Refining an antibody Fv against a helix-turn-helix protein

The binder covers a mostly helical, highly charged surface of a helix-turn-helix domain-containing protein from Intestinimonas. A helix rich in arginine and lysine runs through a short loop into a helix of mixed charge, with leucines, an alanine and a tyrosine offering nonpolar surface nearby.

Target sequence: MSEGFLERLKRLRKARKLSQERLAEAIGISYSAYRRYESGERDMPLTVAVRLADLFQVSLDELAGRKG

Starting antibody Fv: VH: QVQLVESGGGVVQPGRSLRLSCAASGFTFSDYGMHWVRQTPDRGLEWVAIIDANADDDFYADSVKGRFTISRDNYKNTLYLQMNSLRAEDTAVYFCARTLRGIPGVLTIGYWGQGTLVTVSS VL: DIQMTQSPSTLSASVGDRVTITCRASQSVLIFLAWYQQKPGKAPKLLIYKASNLQTGVPSRFSGSGSGTEFTLTISGLQPDDFVTYYCLQDLLGYTFGQGTKVEIK

Folding the sequences together gives this model.
């Protein structure tokens, strides 16, 4: 995942006052897994990106930084 | 047993600053998220701030953002609230609080101190 | 910002009654709602977390239900110590307490 994507993800999470641990719990993955996705240590699966878009109530395009 | 003891409350004039402390014992402090919550008779409970276990994230209520700073010292097992530019509406009992569980956790506020009174009046 | 509307503000009941307190959120908080009891001069005490999970040491007469925007705390068979104040808290999107419900003896 690009640095731009990870920065956008972090911004969206913090704007909603979500800790990494709360967000992981809300989308049904481990805290350890979410930390690795947000830090860039592991590429995020599409299924996780969809759950994040749903939680944030944004489109997948907006989460990914695509103009639409 | 979890113990949270707040201190540093008192009477201050508007525009001044005050620093609250919360001494924690009975658990591994560095494993838990910590909160400040305040209460008045007329407004009830109002969440003020959280700092996570790793101090990577802190969040504030809009009413205090830019004026208050939450911090922690994991070596001293102490939580802090630096309150700047105090206003009359900041008058409240301030509670230190801990999340119910650590990592991986239930982040609900689980345990509370007994509170310290802050009075902002001229 | 999430607003939490707790009802009723005051509830009159007798020992042994079943009572229900409601919290409504301005938008979905999924299951991330907690209930607290507060006795006069004391700190709040956690009763229910994540909508329906009973905290250790809390009597089974307390139960919680709901998801999304509407949640209830039910007390089955009120005891003398239960005539105190109750608060809900949403903790998904920031942290927002309800205004509280005082349970009074009739």
């Amino acid at each position: 995942m690009s640095e731009g994507f990870l920065e956008r993800l972090k911004r969206l999470r913090k704007a909603r006052k979500l800790s990494q641990e709360r967000l992981a719990e809300a989308i049904g993955i481990s805290y350890s897994a979410y930390r690795r996705y947000e830090s860039g240590e592991r590429d995020m699966p599409l299924t996780v990106a969809v759950r994040l878009a749903d939680l944030f109530q944004v489109s997948l395009d907006e989460l990914a930084g695509r103009k639409g | 047993q979890v113990q949270l003891v707040e201190s540093g409350g008192g009477v201050v004039q508007p525009g001044r600053s005050l620093r609250l402390s919360c001494a924690a014992s009975g658990f591994t402090f560095s494993d838990y998220g910590m909160h400040w919550v305040r209460q008045t008779p007329d407004r009830g409970l109002e969440w003020v701030a959280i700092i996570d276990a790793n101090a990577d994230d802190d969040f504030y209520a809009d009413s205090v953002k830019g004026r208050f700073t939450i911090s922690r010292d994991n070596y001293k097992n102490t939580l802090y609230l630096q309150m700047n530019s105090l206003r009359a509406e900041d008058t409240a009992v301030y509670f230190c609080a801990r999340t119910l569980r650590g990592i991986p956790g239930v982040l609900t506020i689980g345990y509370w101190g007994q509170g310290t009174l802050v009075t902002v009046s001229s | 910002d999430i607003q939490m509307t707790q009802s009723p503000s005051t509830l009159s009941a007798s020992v042994g009654d079943r009572v229900t307190i409601t919290c409504r959120a301005s938008q979905s908080v999924l299951i991330f709602l907690a209930w607290y009891q507060q006795k006069p001069g004391k700190a709040p005490k956690l009763l229910i977390y994540k909508a329906s999970n009973l905290q250790t040491g809390v009597p089974s007469r307390f139960s919680g239900s709901g998801s999304g925007t509407e949640f209830t705390l039910t007390i089955s068979g009120l005891q003398p110590d239960d005539f105190v104040t109750y608060y809900c808290l949403q903790d998904l999107l920031g942290y927002t307490f309800g205004q509280g419900t005082k349970v009074e003896i009739k």

Binder residues are marked HC for the heavy chain or LC for the light chain, and are numbered sequentially along each chain. All structures and binding effects described here are computed, and however reasonable they look, none has been measured.

At the start, HC Asp57 forms salt bridges with target Arg13 and Lys14, HC Phe59 lies across the target's loop, and HC Leu107 rests against target Glu21 and Arg22. LC Phe32 and LC Asp91 also meet that arginine, while LC Lys50 pairs with target Glu25. Each trial alters the best design so far, called the incumbent, and is compared with it.

Trial 1 makes LC G94R, which is predicted to destabilize the complex severely. The glycine, in CDR-L3, only grazes target Arg16 and Lys17, and the variant cannot be placed reliably on the target. A long, positive side chain is probably both crowded and repelled beside these basic residues, and the loop may also need glycine's flexibility.

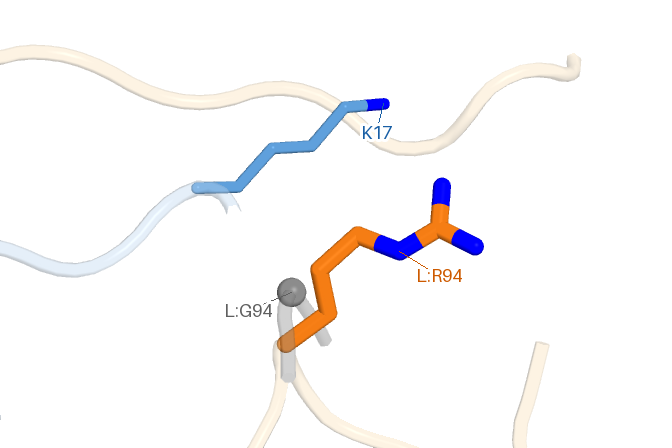
LC G94R is shown near target Lys17, with the old residue gray, the new one orange and the target blue. Dashes in these pictures mark polar contacts in a single prediction; only those that persist from model to model count as bonds in the text.

Trial 2, HC D56Y, is predicted to leave binding about the same. The aspartate in CDR-H2 has no steady partner, and the tyrosine merely brushes target Gln20. The position seems too peripheral for a ring to add much, and the replacement is not kept.

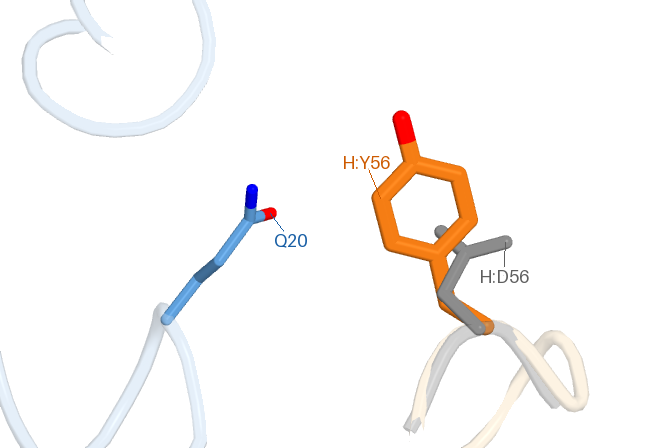
HC D56Y is shown with target Gln20.

Trial 3 combines HC L107E with LC L92R, and the pair underperforms in silico. In the incumbent, HC Leu107 of CDR-H3 packs against target Glu21 and Arg22, while LC Leu92 lightly touches target Leu18, Arg22 and Ala26. The variant has no dependable pose. Each replacement puts a charge near a like charge on the target, so either could be responsible.

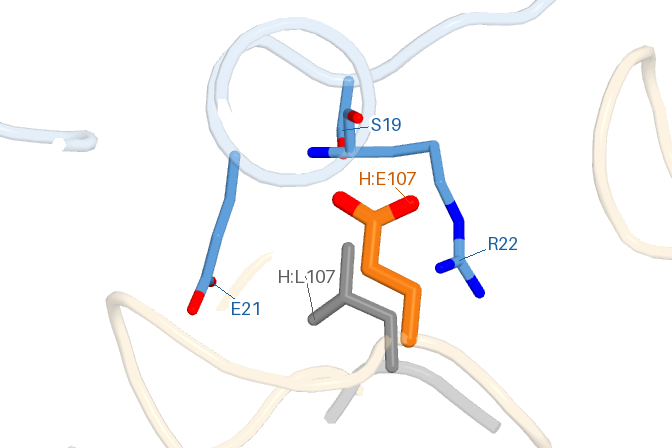
HC L107E is overlaid on the incumbent's pose, beside target Ser19, Glu21 and Arg22.

With HC I103E and LC D91N, trial 4 is predicted to bind more weakly. HC Ile103 normally leans on target Tyr31, and LC Asp91 holds target Arg22 through a salt bridge and a backbone hydrogen bond. The new contacts are uncertain, but a neutral asparagine cannot keep the salt bridge, and the added glutamate may be repelled by target Glu21. The trial does not separate these effects.

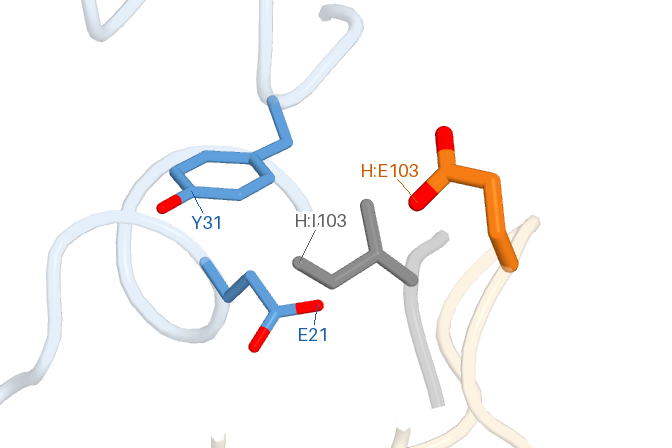
HC I103E is shown with target Glu21 and Tyr31.

Trial 5 introduces HC G102E, which is predicted to be harmless but brings no gain. The CDR-H3 glycine has only a faint contact with target Glu21, and the glutamate finds no lasting partner. A charge that stays clear of the target presumably costs little. The incumbent stands.

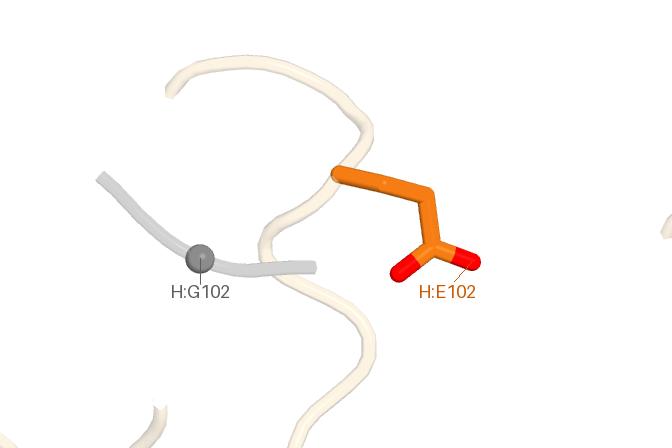
HC G102E is shown with the old binder laid onto the new pose and no target residue close enough to draw.

Trial 6 brings together HC F59I, HC T108E, LC F32W and LC L92H, and is predicted to impair binding greatly. In the incumbent, HC Phe59 spans target Lys14, Lys17, Leu18 and Ser19, and LC Phe32 covers target Arg22, Glu25 and Ala26. HC Thr108 and LC Leu92 make only glancing contacts around target Arg22. No trustworthy pose emerges. Reshaping both well-packed rings is a plausible cause, though no single replacement can be blamed.

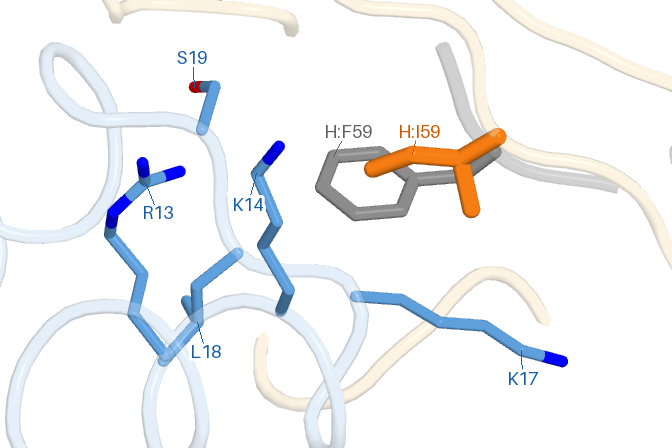
HC F59I is overlaid on the incumbent's pose, with target Arg13, Lys14, Lys17, Leu18 and Ser19.

Trial 7 makes HC F59Y, HC G102S, LC F32Q and LC D91Y, a set that underperforms by a wide margin in silico. The same phenylalanines change, along with the glycine near target Glu21, and the model again cannot settle on a pose. Target Arg22 stands to lose both an aromatic neighbor and its acidic partner, which may account for part of the loss.

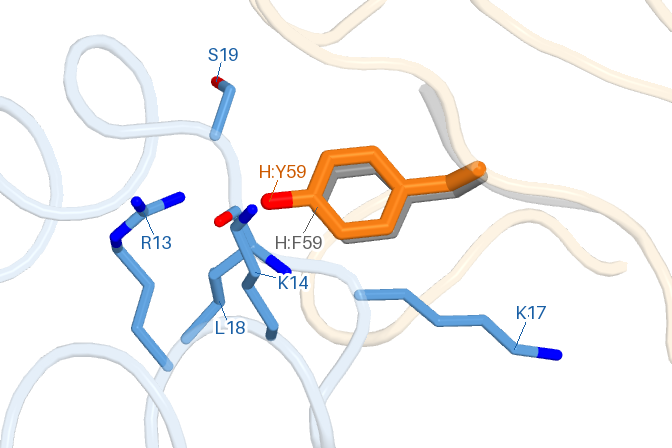
HC F59Y is superimposed on the incumbent's pose, near target Arg13, Lys14, Lys17, Leu18 and Ser19.

In trial 8, LC F32M alone is predicted to be harmful. Where the CDR-L1 phenylalanine covers target Arg22, Glu25 and Ala26, methionine keeps only Glu25. LC Asp91 gains some packing against the arginine, evidently too little to compensate. A flat, rigid ring seems to cover this helix face better than a flexible chain does.

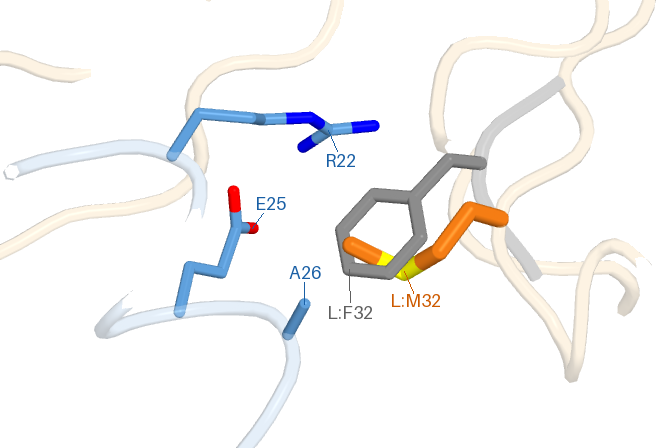
LC F32M is shown with target Arg22, Glu25 and Ala26.

Trial 9 isolates HC F59Y, which is predicted to destabilize the complex. The phenylalanine's broad contact with target Lys14 and the following loop gives way to an uncertain pose. Tyrosine adds only a hydroxyl, so the site may lack either room or a hydrogen-bond partner for it. Even a conservative replacement can be costly in a closely packed spot.

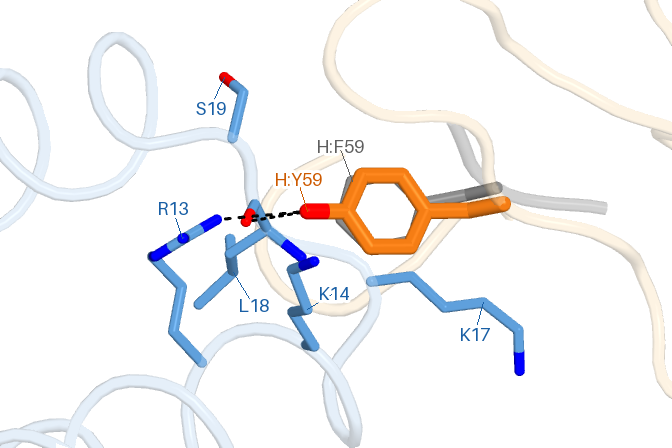
HC F59Y is shown among target Arg13, Lys14, Lys17, Leu18 and Ser19.

Trial 10 makes LC L93S and is predicted to bind more tightly. The CDR-L3 leucine hardly reaches target Arg16, whereas serine hydrogen-bonds to that residue's backbone. Next door, LC Gly94 gains a backbone-to-backbone hydrogen bond with target Lys17. The small polar residue appears to let the loop settle against the target's main chain, and this variant becomes the incumbent.

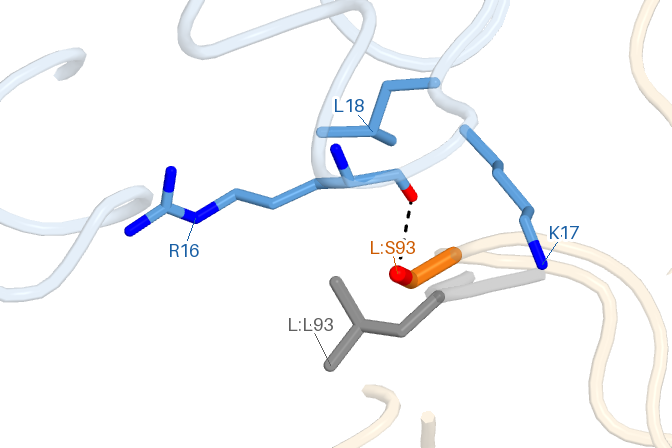
LC L93S is shown with target Arg16, Lys17 and Leu18.

Trial 11, HC V106P, is predicted to impair binding. The valine has no stable target contact, and the proline just skims target Glu21, but neighboring HC Leu107 loses its packing against target Arg22. Proline restricts the backbone and probably shifts CDR-H3, which suggests how a residue can matter without touching the target.

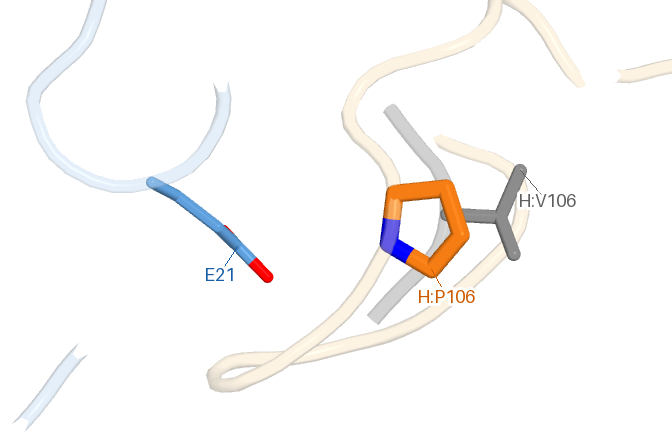
HC V106P is shown with target Glu21.

Trial 12 pairs HC N54D with LC S93M and outperforms the incumbent in silico. Methionine trades the serine's hydrogen bond for packing against target Arg16, Leu18 and Leu55. Its unbranched chain may reach a nonpolar patch that the original leucine misses. HC Asn54 only grazes target Tyr31 in the incumbent, and the aspartate grazes target Arg35 as well, perhaps adding mild charge attraction. The credit cannot be divided, and both replacements carry forward.

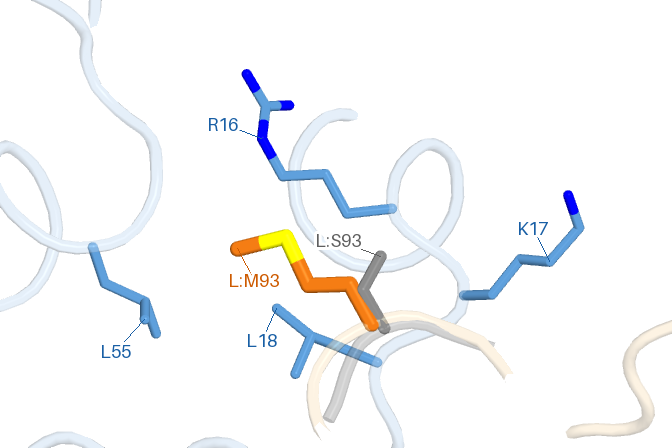
LC S93M is shown with target Arg16, Lys17, Leu18 and Leu55.

Trial 13 makes HC D57E and HC I103S, with essentially no change in predicted binding. The longer acid keeps the salt bridges to target Arg13 and Lys14. Serine hydrogen-bonds to target Glu21, where the isoleucine by now only brushes Glu21 and Tyr31, and HC Phe59 gains packing against target Ser19. These added contacts yield no clear benefit, so the incumbent stays.

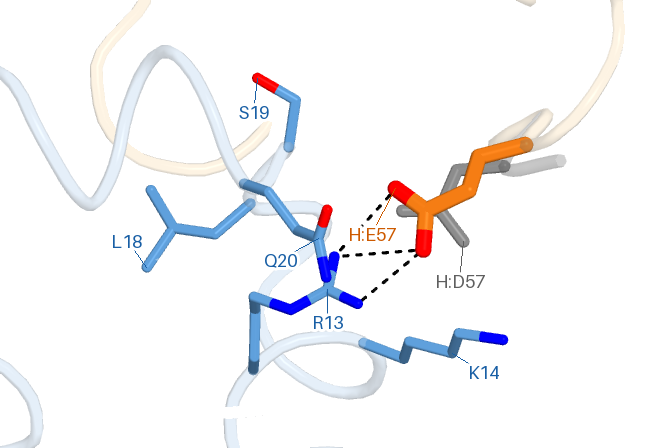
HC D57E is shown with target Arg13, Lys14, Leu18, Ser19 and Gln20.

Trial 14 joins HC D57E and HC I103S to LC K50Y and LC D91E, and the combination is predicted to stabilize the complex. In CDR-L2, the lysine's salt bridge to target Glu25 gives way to a tyrosine that packs against Glu25 and hydrogen-bonds to both it and target Arg22. A neutral hydroxyl can serve an acid and a base together, and it removes a positive charge from the arginine's neighborhood.

LC Glu91 preserves the aspartate's bonds to target Arg22, HC Ser103 again bonds to target Glu21, and HC Phe59 again picks up target Ser19. HC Glu57 now bridges only to target Arg13. Since the HC pair is neutral by itself, the gain probably depends on the LC changes. All four enter the incumbent.

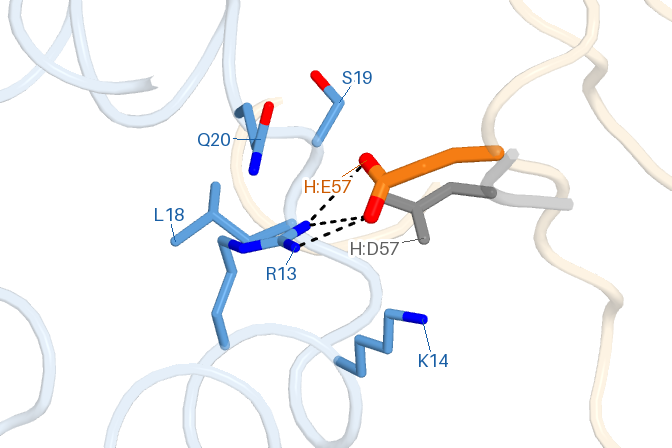
HC D57E is drawn beside target Arg13, Lys14, Leu18, Ser19 and Gln20.

Trial 15 shortens both acids again with HC E57D and LC E91D, and performs about the same in silico. HC Asp57 regains target Lys14 alongside Arg13, and LC Asp91 holds target Arg22 as before. Charge seems to matter more than length here. This points to LC Tyr50 as the likeliest source of the previous gain, although it is not tested alone. The incumbent keeps its glutamates.

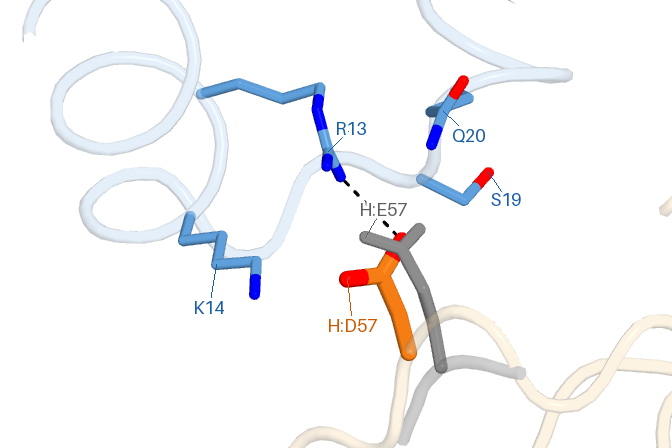
HC E57D is shown with target Arg13, Lys14, Ser19 and Gln20.

In trial 16, LC L92F is predicted to be neither helpful nor harmful. The leucine rests against target Arg22, and the phenylalanine extends that contact to target Leu18, Ala26 and Leu55. However, LC Glu91 loses its salt bridge to the arginine, and LC Met93 loses its packing against target Leu55. The ring seems to gain at its neighbors' expense, and it is not adopted.

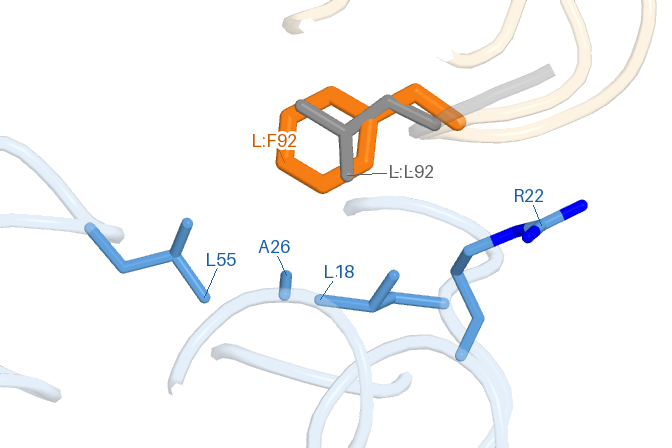
LC L92F is shown with target Leu18, Arg22, Ala26 and Leu55.

Trial 17 makes HC S103E and LC F32L, and the variant is predicted to bind more weakly. The serine's hydrogen bond to target Glu21 becomes a marginal contact between two acids. Leucine retains the phenylalanine's contact with target Arg22 but gives up Glu25 and Ala26. Either loss could explain the result, and both echo earlier trials at these positions.

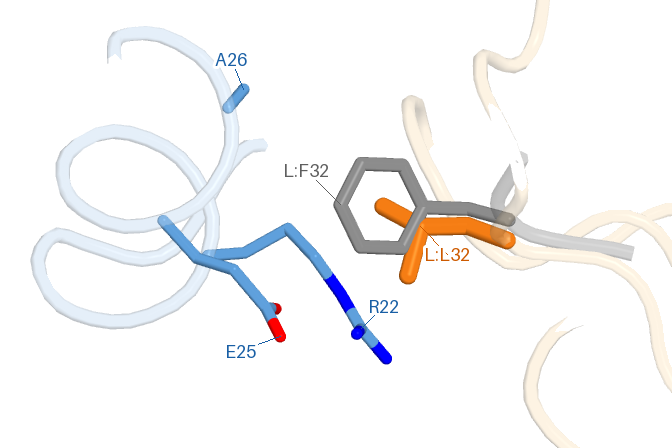
LC F32L is shown with target Arg22, Glu25 and Ala26.

Trial 18, HC F59W with HC L107V, is predicted to be very harmful. Tryptophan still covers target Lys17, Leu18 and Ser19, but exchanges packing against target Lys14 for a hydrogen bond to its backbone. The shorter valine scarcely reaches target Glu21 and Arg22, where leucine sits firmly. Too much bulk at one site and too little at the other may both contribute.

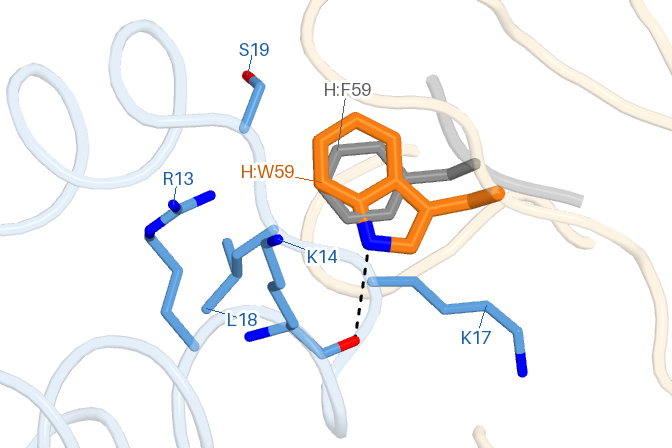
HC F59W is shown with target Arg13, Lys14, Lys17, Leu18 and Ser19.

The best design overall is the one from trial 14. It differs from the start by HC N54D, D57E and I103S and by LC K50Y, D91E and L93M. It far outperforms the starting design in silico, and its interface is modelled with confidence.

Final design: VH: QVQLVESGGGVVQPGRSLRLSCAASGFTFSDYGMHWVRQTPDRGLEWVAIIDADADEDFYADSVKGRFTISRDNYKNTLYLQMNSLRAEDTAVYFCARTLRGSPGVLTIGYWGQGTLVTVSS VL: DIQMTQSPSTLSASVGDRVTITCRASQSVLIFLAWYQQKPGKAPKLLIYYASNLQTGVPSRFSGSGSGTEFTLTISGLQPDDFVTYYCLQELMGYTFGQGTKVEIK

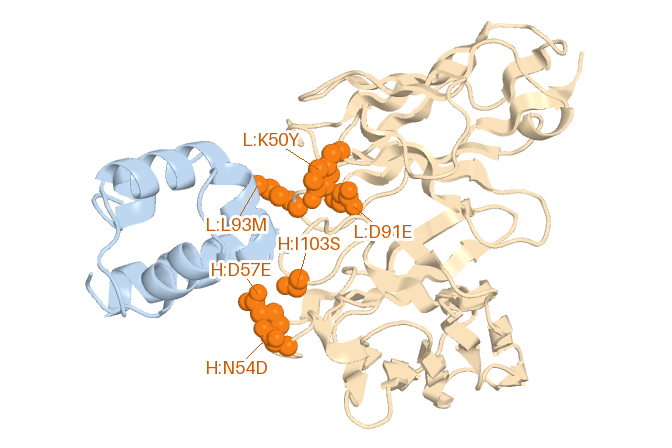
The final complex is shown with the target pale blue, the binder pale orange and the side chains that differ from the start as orange spheres.

The predictions favor a binder that surrounds target Arg22 and its helical neighbors. That means an acid of either length at LC 91, phenylalanine at LC 32, leucine at HC 107 and, by inference, tyrosine at LC 50 to link target Arg22 and Glu25. Along the basic helix and loop, they favor phenylalanine at HC 59 and accept either acid at HC 57, while framework residues HC Asp62 and LC Asp1 pair with target Lys17. Glycine suits LC 94, and LC 93 can use serine to bond to the target's backbone or, as in the best design, methionine to reach target Leu18 and Leu55.

The same predictions argue against arginine in CDR-L3 beside the target's basic residues, acids at HC 103 or HC 107 beside target Glu21, proline at HC 106, and reshaping either key phenylalanine, though several of these warnings rest on combined replacements. Peripheral sites such as HC 56 and HC 102 tolerate change without evident benefit, and extra bulk appears to bring little when it displaces a neighbor's contacts.